# Minibinder replacements against an Rrf2 family transcriptional regulator

This site on an Rrf2 family transcriptional regulator posed a problem of mixed chemistry: acidic side chains, small hydrophobic surfaces and a polar loop lay close together. A binder had to cover the nonpolar parts without leaving the neighbouring charges and amides stripped of water and unpaired. All structures and binding outcomes here were predicted, not measured.

Target sequence: MFSKACEYGIKACVFIAQESVNGNRVNLKQIANSINSPEAYTAKILQQLVKANVISSVKGKMGGFLMDAEHLEDIKLVNIIKAIDGDGLYHSCILGLVECDANRPCALHSRVFAIRSDLRAMLEQTSMFNLIDDLEKGLAFLKH

Starting minibinder, 64 residues: PPSARALRRIKRLLYRILRRLRRQAREEGATEQVQDQIAALEARRRRVIRLLRRQERIEAAAAQ

The two are predicted to dock like this:
Amino acid sequence: MFSKACEYGIKACVFIAQESVNGNRVNLKQIANSINSPEAYTAKILQQLVKANVISSVKGKMGGFLMDAEHLEDIKLVNIIKAIDGDGLYHSCILGLVECDANRPCALHSRVFAIRSDLRAMLEQTSMFNLIDDLEKGLAFLKH
Amino acid sequence: PPSARALRRIKRLLYRILRRLRRQAREEGATEQVQDQIAALEARRRRVIRLLRRQERIEAAAAQ
Repeated sequence: MFSKACEYGIKACVFIAQESVNGNRVNLKQIANSINSPEAYTAKILQQLVKANVISSVKGKMGGFLMDAEHLEDIKLVNIIKAIDGDGLYHSCILGLVECDANRPCALHSRVFAIRSDLRAMLEQTSMFNLIDDLEKGLAFLKH
Repeated sequence: PPSARALRRIKRLLYRILRRLRRQAREEGATEQVQDQIAALEARRRRVIRLLRRQERIEAAAAQ
């Protein structure tokens, strides 16, 4: 399960990346409106993402937030989650980052293992490129 | 730095977006905003192509 901050962080990254590949920069107000989140809360999330080098910030009148197209494949969902929640989500038994004690397996260990492995793989393998490519293919389909 | 494979995928993605924007400009009329978008994407794609050529040389040398 993602924290509320991570959900907004992922939504913000998708919006910023999509605008960036369409040649646009976006400001805090536009991002907050896009993800339906208060500006103050959104600003905190964006600061964390900038600090982790997931997104870039350009200051000034014509400034804003962007994601460099050349890095879209390198920016994975896991990078966004770590930027916002640190390693906490990765240490939960549900995600399998901190394995259950093999000598004291929980009753759900075998049933959770496959789901946990799939979730972990998805977070580590799904890039901003994958998400934007899929969205752009949908836009091309709808417009043609 | 991004791999050559990743840069080739990005180059193709940006080309597809440019095609869509150029078609939109022809069919709906080119606003200043759309023209600025196209110019920005053209510039960005040229940068990606430069990075790709550099990365291909690096990877070819590493395979020697």

In the starting model, binder helix 1 laid Ile10, Leu13 and Ile17 across a surface that included target Val21, Ala69 and Phe129. Binder Arg9, Arg16 and Arg20 formed salt bridges with target Glu73, Asp133 and Glu136, respectively, while helix 2 reached target Asn22 and Glu70. Every replacement was made in the binder, and each mutant was built on and compared with the current lead, initially this starting design.

## The target's Asn22 loop and nearby acids

With Leu7His+Gln37His, the modelled complex seemed more loosely bound. Binder Leu7 had only grazed target Glu70, and Gln37 had done the same at target Asn22 and Asn24. The mutant could not be placed reliably, and such light contacts did not explain the loss.

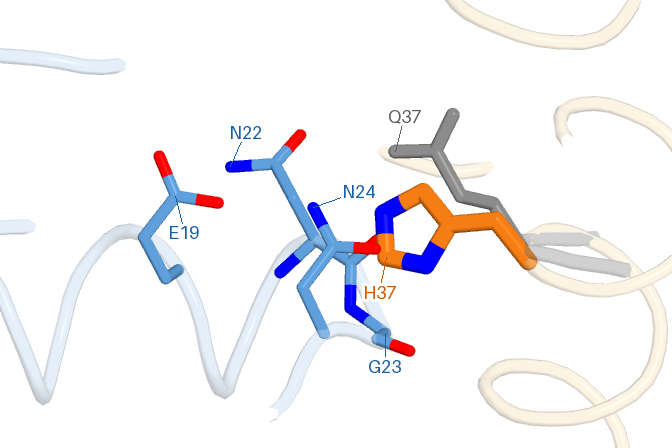
Gln37His overlaid on the earlier pose near target Asn22 and Asn24, with the old side chain gray, the new one orange and target residues blue. Each close-up shows one of several predicted models, with close polar atoms joined by dashes; a bond that most other predictions lack is treated as absent in the text.

The Arg16Thr+Ile17Tyr+Arg20Ala mutant looked like a large step backward in predicted binding. It removed the arginines paired with target Asp133 and Glu136 and put a bulky ring where isoleucine had met target Val21. No dependable pose emerged; lost charge pairing and crowding were both plausible causes.

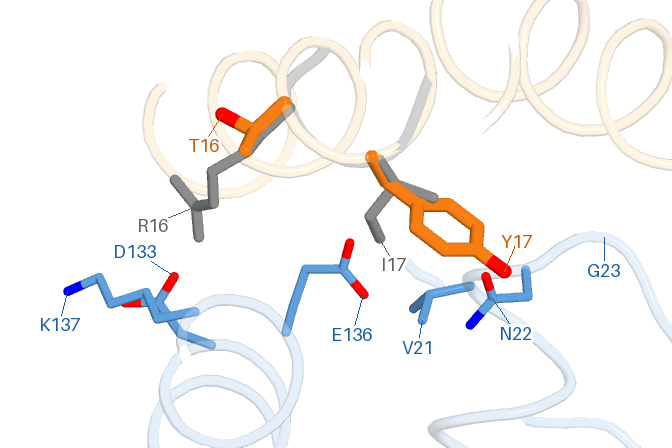
Ile17Tyr+Arg16Thr overlaid on the earlier pose near target Val21, Asp133 and Glu136.

With the current lead as the baseline, Ala6Ser+Leu14Met+Leu41Tyr sharply lowered predicted affinity. Binder Ala6 had rested on target Glu73, Leu14 had brushed target Val21, and Leu41 had lain against target Asn22. Tyrosine may have been too large beside the loop, but the pose was uncertain and no replacement could be singled out.

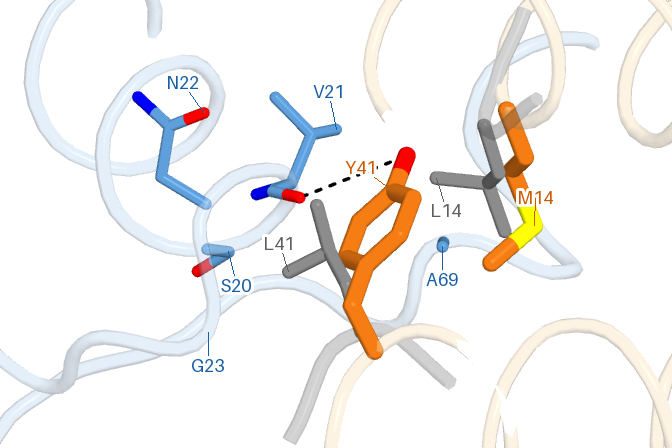
Leu41Tyr+Leu14Met beside target Val21, Asn22 and Ala69.

Ala40Ser+Arg44Gln, when placed in the current lead, favorably shifted predicted binding. Binder Ser40 hydrogen-bonded to the backbone of target Gly23, which alanine had hardly reached. Gln44 gave up arginine's salt bridge to target Glu70 for a hydrogen bond to the backbone of target Ser20.

Elsewhere, binder Leu14 and Gln37 settled against target Ala69 and Asn24, respectively, while binder Arg20 and Leu41 lost packing against target Glu136 and Asn22. Neutral polar side chains apparently suited the exposed backbone around the loop, although their separate contributions were unknown. Both replacements were carried forward.

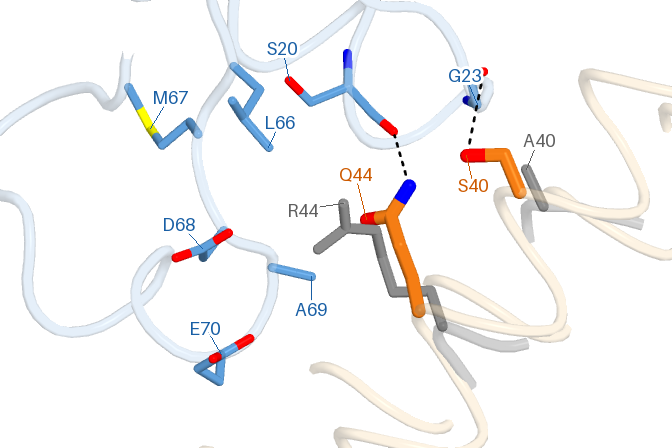
Ala40Ser+Arg44Gln beside target Ser20, Gly23 and Glu70.

## The target's Phe129 patch and its surroundings

The predicted effect of Ile10His+Arg16Lys on binding was strongly detrimental. Binder Ile10 had nestled among target Ala69, Glu70 and Phe129, where a polar ring probably fitted poorly. Lysine kept the positive charge but may have lacked arginine's reach toward target Asp133. The mutant's position remained unresolved.

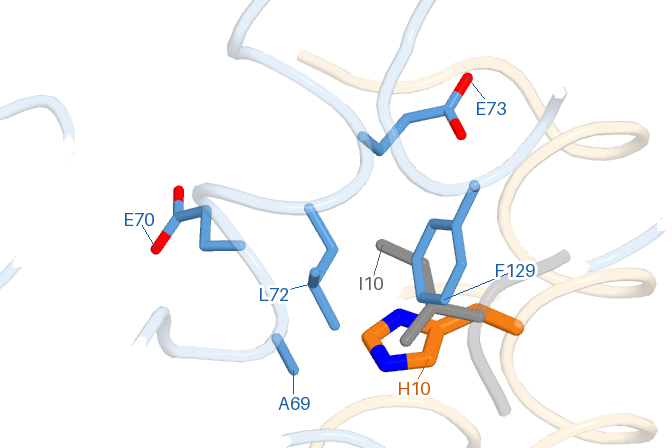
Ile10His beside target Ala69, Glu70 and Phe129.

With Leu21Tyr+Gln37Arg, the complex was predicted to be more loosely bound. Binder Tyr21 gained a hydrogen bond and packing with target Asn22, and Gln44 bonded to the backbone of target Val21. However, Arg37 merely leaned on target Asn22, whereas glutamine had bonded to its backbone. Binder Arg20 also lost its hydrogen bond to that residue, and Leu14 and Ser40 lost packing against target Ala69 and Gly23. The new contacts seemingly failed to repay those they displaced.

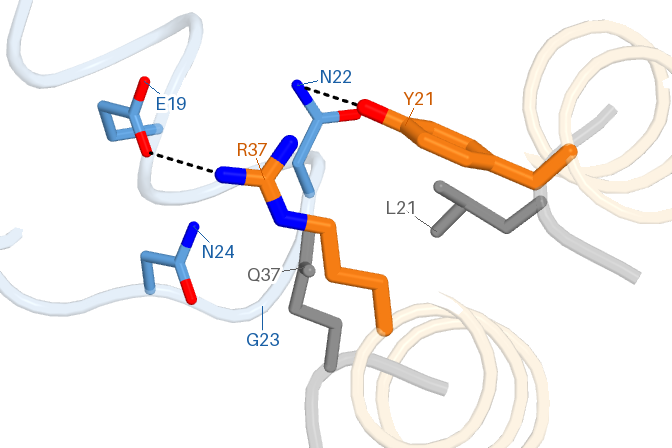
Leu21Tyr+Gln37Arg beside target Asn22, Gly23 and Asn24.

The Arg9Tyr+Ile10Val mutant looked like a major setback in the prediction. Tyrosine could not reproduce the salt bridge from binder Arg9 to target Glu73, and valine offered less surface to the patch around target Phex. Either change might have explained why no convincing pose was found.

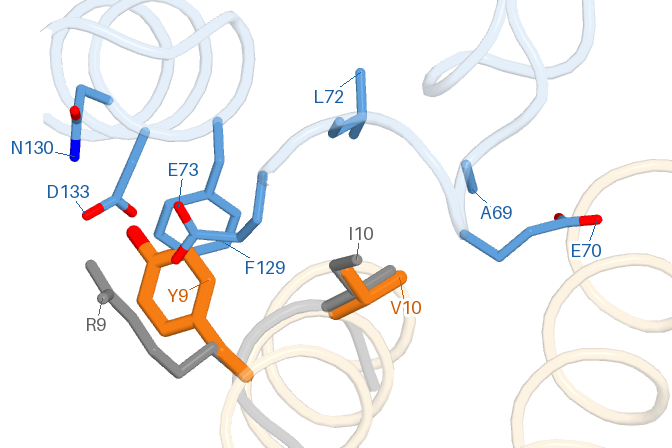
Arg9Tyr+Ile10Val overlaid on the earlier pose near target Ala69, Glu73 and Phe129.

Relative to the current lead, Ala6Lys+Arg16Glu greatly lowered expected affinity. Glutamate put a negative charge where binder Arg16 had paired with target Asp133, suggesting repulsion. Lysine might have attracted target Glu73 but needed more room than alanine. The model was too uncertain to separate these effects.

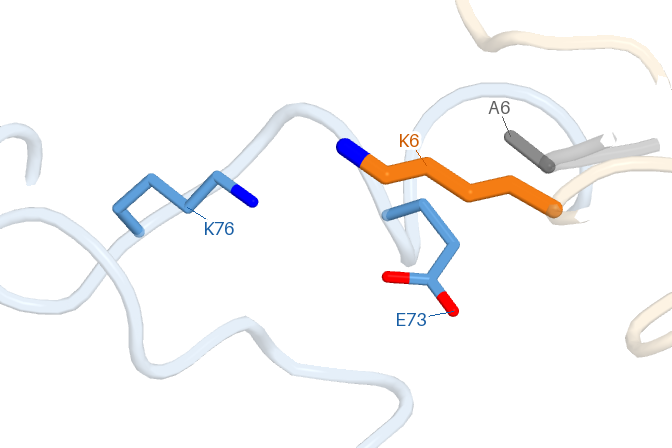
Ala6Lys beside target Glu73 and Lys76.

Leu13Val+Arg20His, when placed in the current lead, shifted computed binding very unfavorably. Binder Leu13 had spanned target Phe129 and Glu136, while Arg20 had linked target Asn22 and Glu136. No reliable arrangement was found, perhaps because both new side chains were shorter and histidine is mostly uncharged.

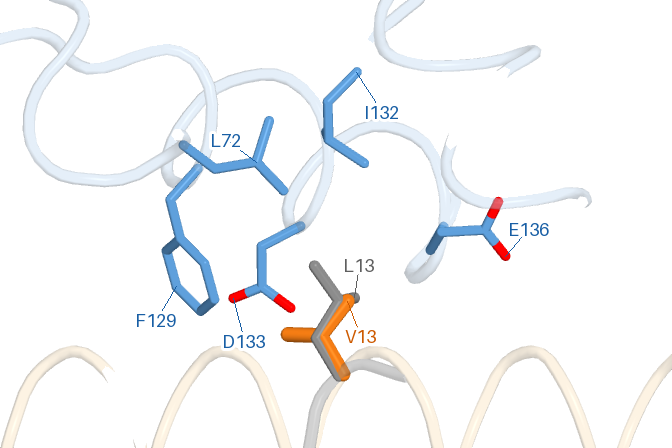
Leu13Val overlaid on the earlier pose near target Phe129, Ile132 and Glu136.

The effect of Ile10Trp+Leu14Met on modelled binding was severely detrimental. Binder Ile10 and Leu14 had together covered target Val21, Ala69 and Phe129. Both replacements were hydrophobic, yet the pose became doubtful, suggesting that shape mattered here as well as nonpolar character.

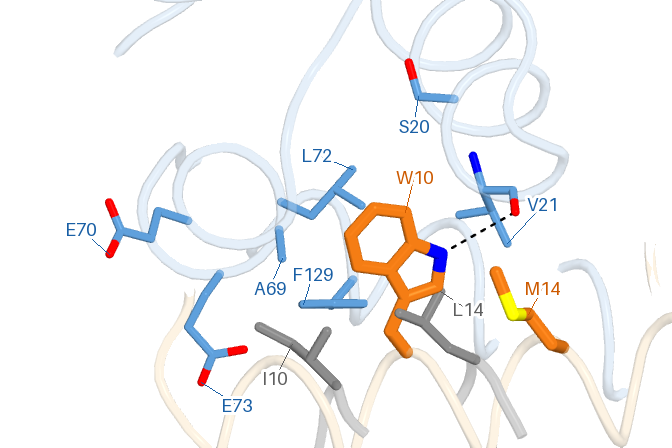
Ile10Trp+Leu14Met beside target Val21, Ala69 and Phe129.

## The polar rim at target Asn22, Glu70 and Glu73

With Arg20Gln+Leu41Lys, the predicted complex seemed far more loosely bound. Glutamine removed the charge facing target Glu136, and lysine introduced one where leucine had touched the nonpolar target Val21. Net charge was unchanged, so its placement probably mattered, though there was no trustworthy pose to confirm this.

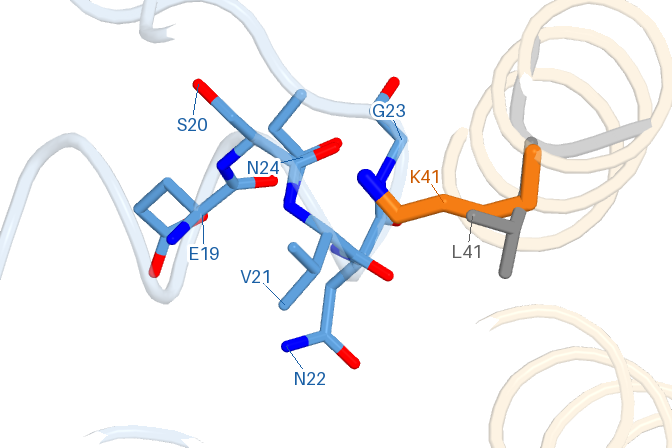
Leu41Lys overlaid on the earlier pose near target Val21 and Asn22.

The Leu7Val+Ile10Glu mutant looked like a long step backward in computed binding. Valine shortened a side chain that had rested on target Glu70. Glutamate brought an acid toward that same residue and target Phe129, where burial would probably be costly. The binder found no well-defined position.

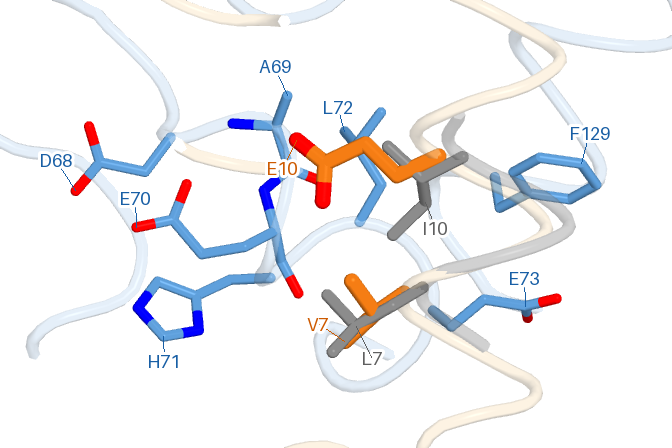
Leu7Val+Ile10Glu overlaid on the earlier pose near target Glu70, Glu73 and Phe129.

Against the current lead, Gln37Thr+Leu51Lys lowered predicted affinity substantially. Threonine was probably too short to keep glutamine's hydrogen bond to the backbone of target Asn22. Lysine replaced a leucine lying against target Glu70, but any attraction to that acid was insufficient to yield a credible pose.

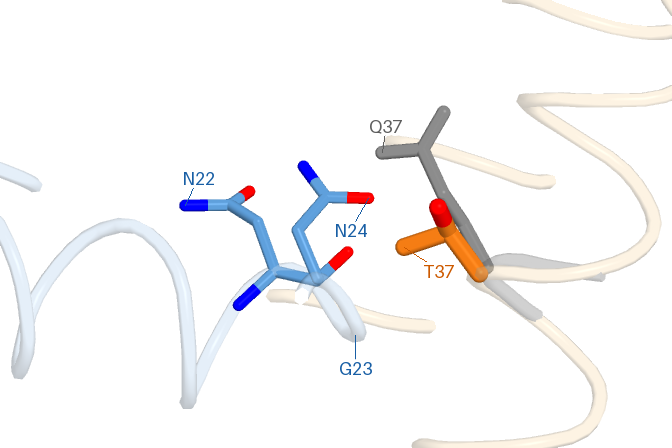
Gln37Thr overlaid on the earlier pose near target Asn22, Gly23 and Asn24.

Ala6Ser+Tyr15Ser, when introduced into the current lead, favorably shifted modelled binding. Binder Ser6 sat against target Glu73 as alanine had, position 15 made no lasting target contact before or after, and Leu41 eased away from target Val21. These contacts did not explain the gain, although the result showed that Ala6Ser could be tolerated without Leu14Met+Leu41Tyr. Both serines were carried forward.

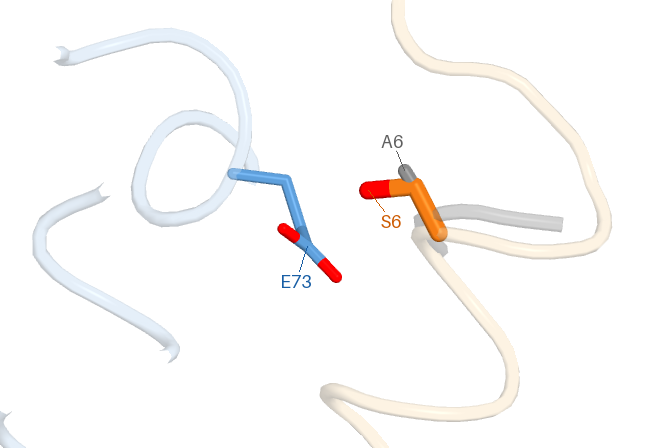
Ala6Ser beside target Glu73.

## The contact faces of the binder helices

The computed effect of Leu13Trp+Gln37Leu on binding was highly detrimental. Tryptophan may have overfilled leucine's place by target Phe129 and Glu136, while the side chain of binder Leu37 could not hydrogen-bond to the backbone of target Asn22. The mutant's placement was unreliable.

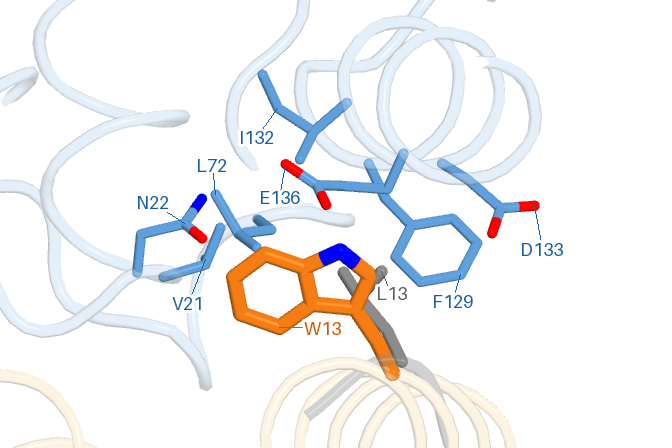
Leu13Trp overlaid on the earlier pose near target Phe129, Ile132 and Glu136.

With Leu7Lys+Arg23Ile, the modelled complex seemed much more loosely bound. Binder Leu7 had lain against target Glu70, whereas Arg23 had no persistent partner. No clear pose resulted, and the old contacts hardly accounted for so large a loss. Adding a positive charge near an acid was evidently no guarantee of improvement.

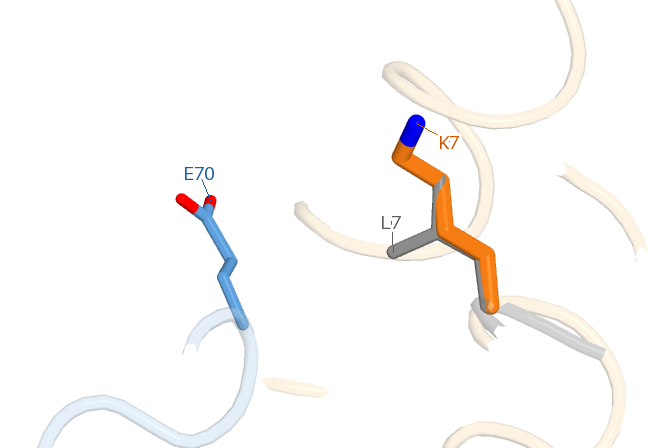
Leu7Lys beside target Glu70.

The Arg16Trp+Gln37Asn mutant looked like a serious step backward in predicted binding. The binder adopted a different pose, without its Arg16 salt bridge to target Asp133 or its Gln37 bond to target Asn22. Trp16 instead lay against the target's Ile10, Lys11 and Val14, while Asn37 skimmed target Gln125 and Thr126. The original polar contacts may have helped to specify the site.

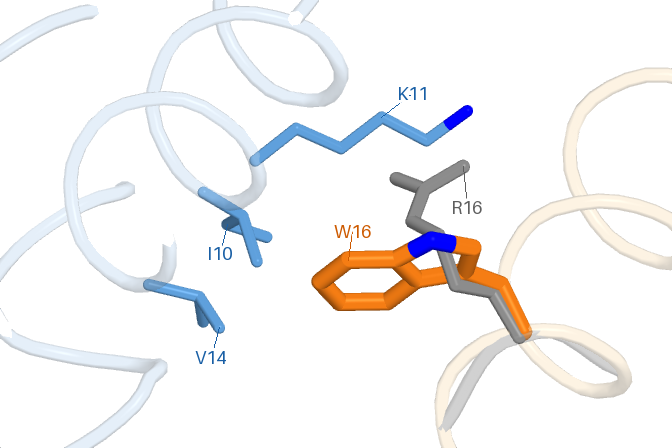
Arg16Trp near target Ile10, Lys11 and Val14, with the old binder overlaid on the mutant's pose.

With the current lead as the baseline, Ile17Val+Ser40Met+Gln44Leu steeply lowered expected affinity. Valine trimmed a side chain touching target Val21, Asn22 and Glu136. Methionine added bulk beside target Gly23, and leucine could not keep glutamine's bond to the backbone of target Ser20. Nonpolar groups may have suited that backbone poorly, but the pose was too uncertain to tell.

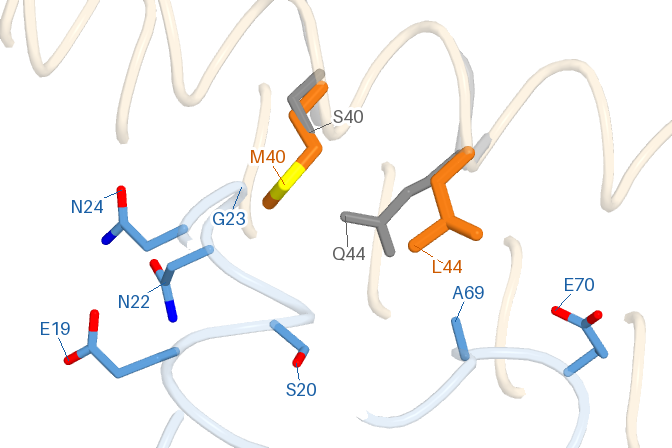
Ser40Met+Gln44Leu overlaid on the earlier pose near target Ser20 and Gly23.

Ile17Val+Leu41Val+Ala61Arg, when placed in the current lead, favorably shifted predicted binding. Binder Val17 left target Val21 but stayed against Asn22 and Glu136. Val41 met target Asn22, whereas leucine had only brushed target Val21, and Arg61 had no steady partner.

Elsewhere, binder Leu13 reached target Ile132, Arg20 reached target Leu139, and Glu28 formed a salt bridge with target Lys143. The smaller valines may have let the helices settle closer, though no replacement was tested alone. Ile17Val also became a less likely sole cause of the preceding loss. All three replacements were kept.

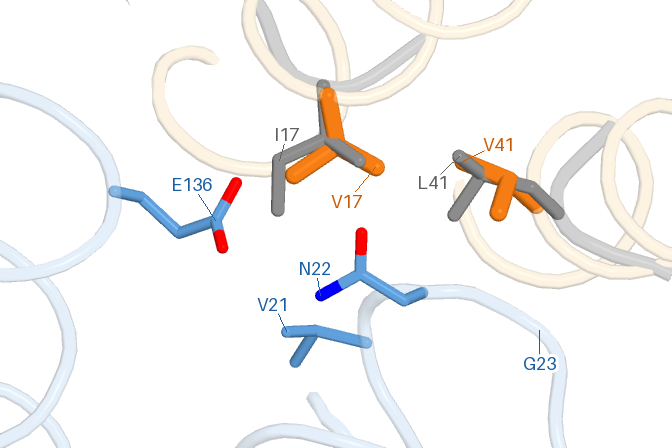
Ile17Val+Leu41Val beside target Val21, Asn22 and Glu136.

## The whole interface

The best design overall carried Ala6Ser+Tyr15Ser+Ile17Val+Ala40Ser+Leu41Val+Arg44Gln+Ala61Arg. Its predicted binding was far better than that of the starting design, and its interface was modelled with confidence.

Final sequence: PPSARSLRRIKRLLSRVLRRLRRQAREEGATEQVQDQIASVEAQRRRVIRLLRRQERIEARAAQ

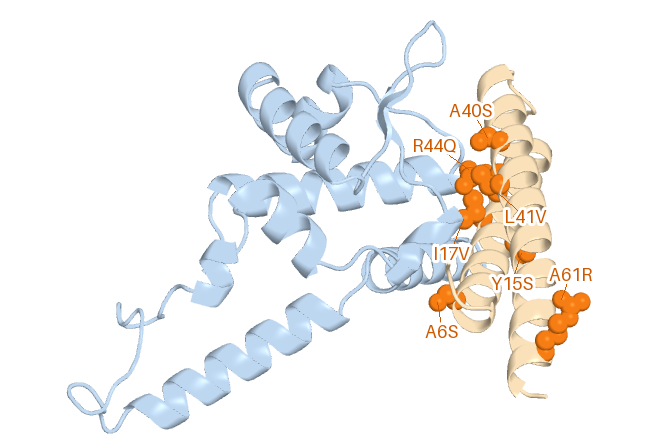
The final complex, with the target pale blue, the binder pale orange and side chains that differ from the start as orange spheres.

On binder helix 1, the predictions favored medium-sized aliphatic residues, Ile10, Leu13 and Leu14, over target Val21, Ala69, Phe129 and Ile132, flanked by Leu7 and a compact Val17. Around them, binder Arg9, Arg16, Arg20 and Arg47 matched target Glu73, Asp133, Glu136 and Glu70, respectively, and binder Glu28 matched target Lys143. On helix 2, they favored neutral polar Gln37, Ser40 and Gln44 along the target backbone from Ser20 to Gly23, with a small hydrophobic Val41 alongside.

The predictions disfavored mutants that put aromatic or charged residues into the aliphatic strip, replaced the salt-bridging arginines of helix 1, or gave up the glutamines bonded to the target backbone. Because replacements always came in combination, these preferences were better supported as a pattern than at any single position.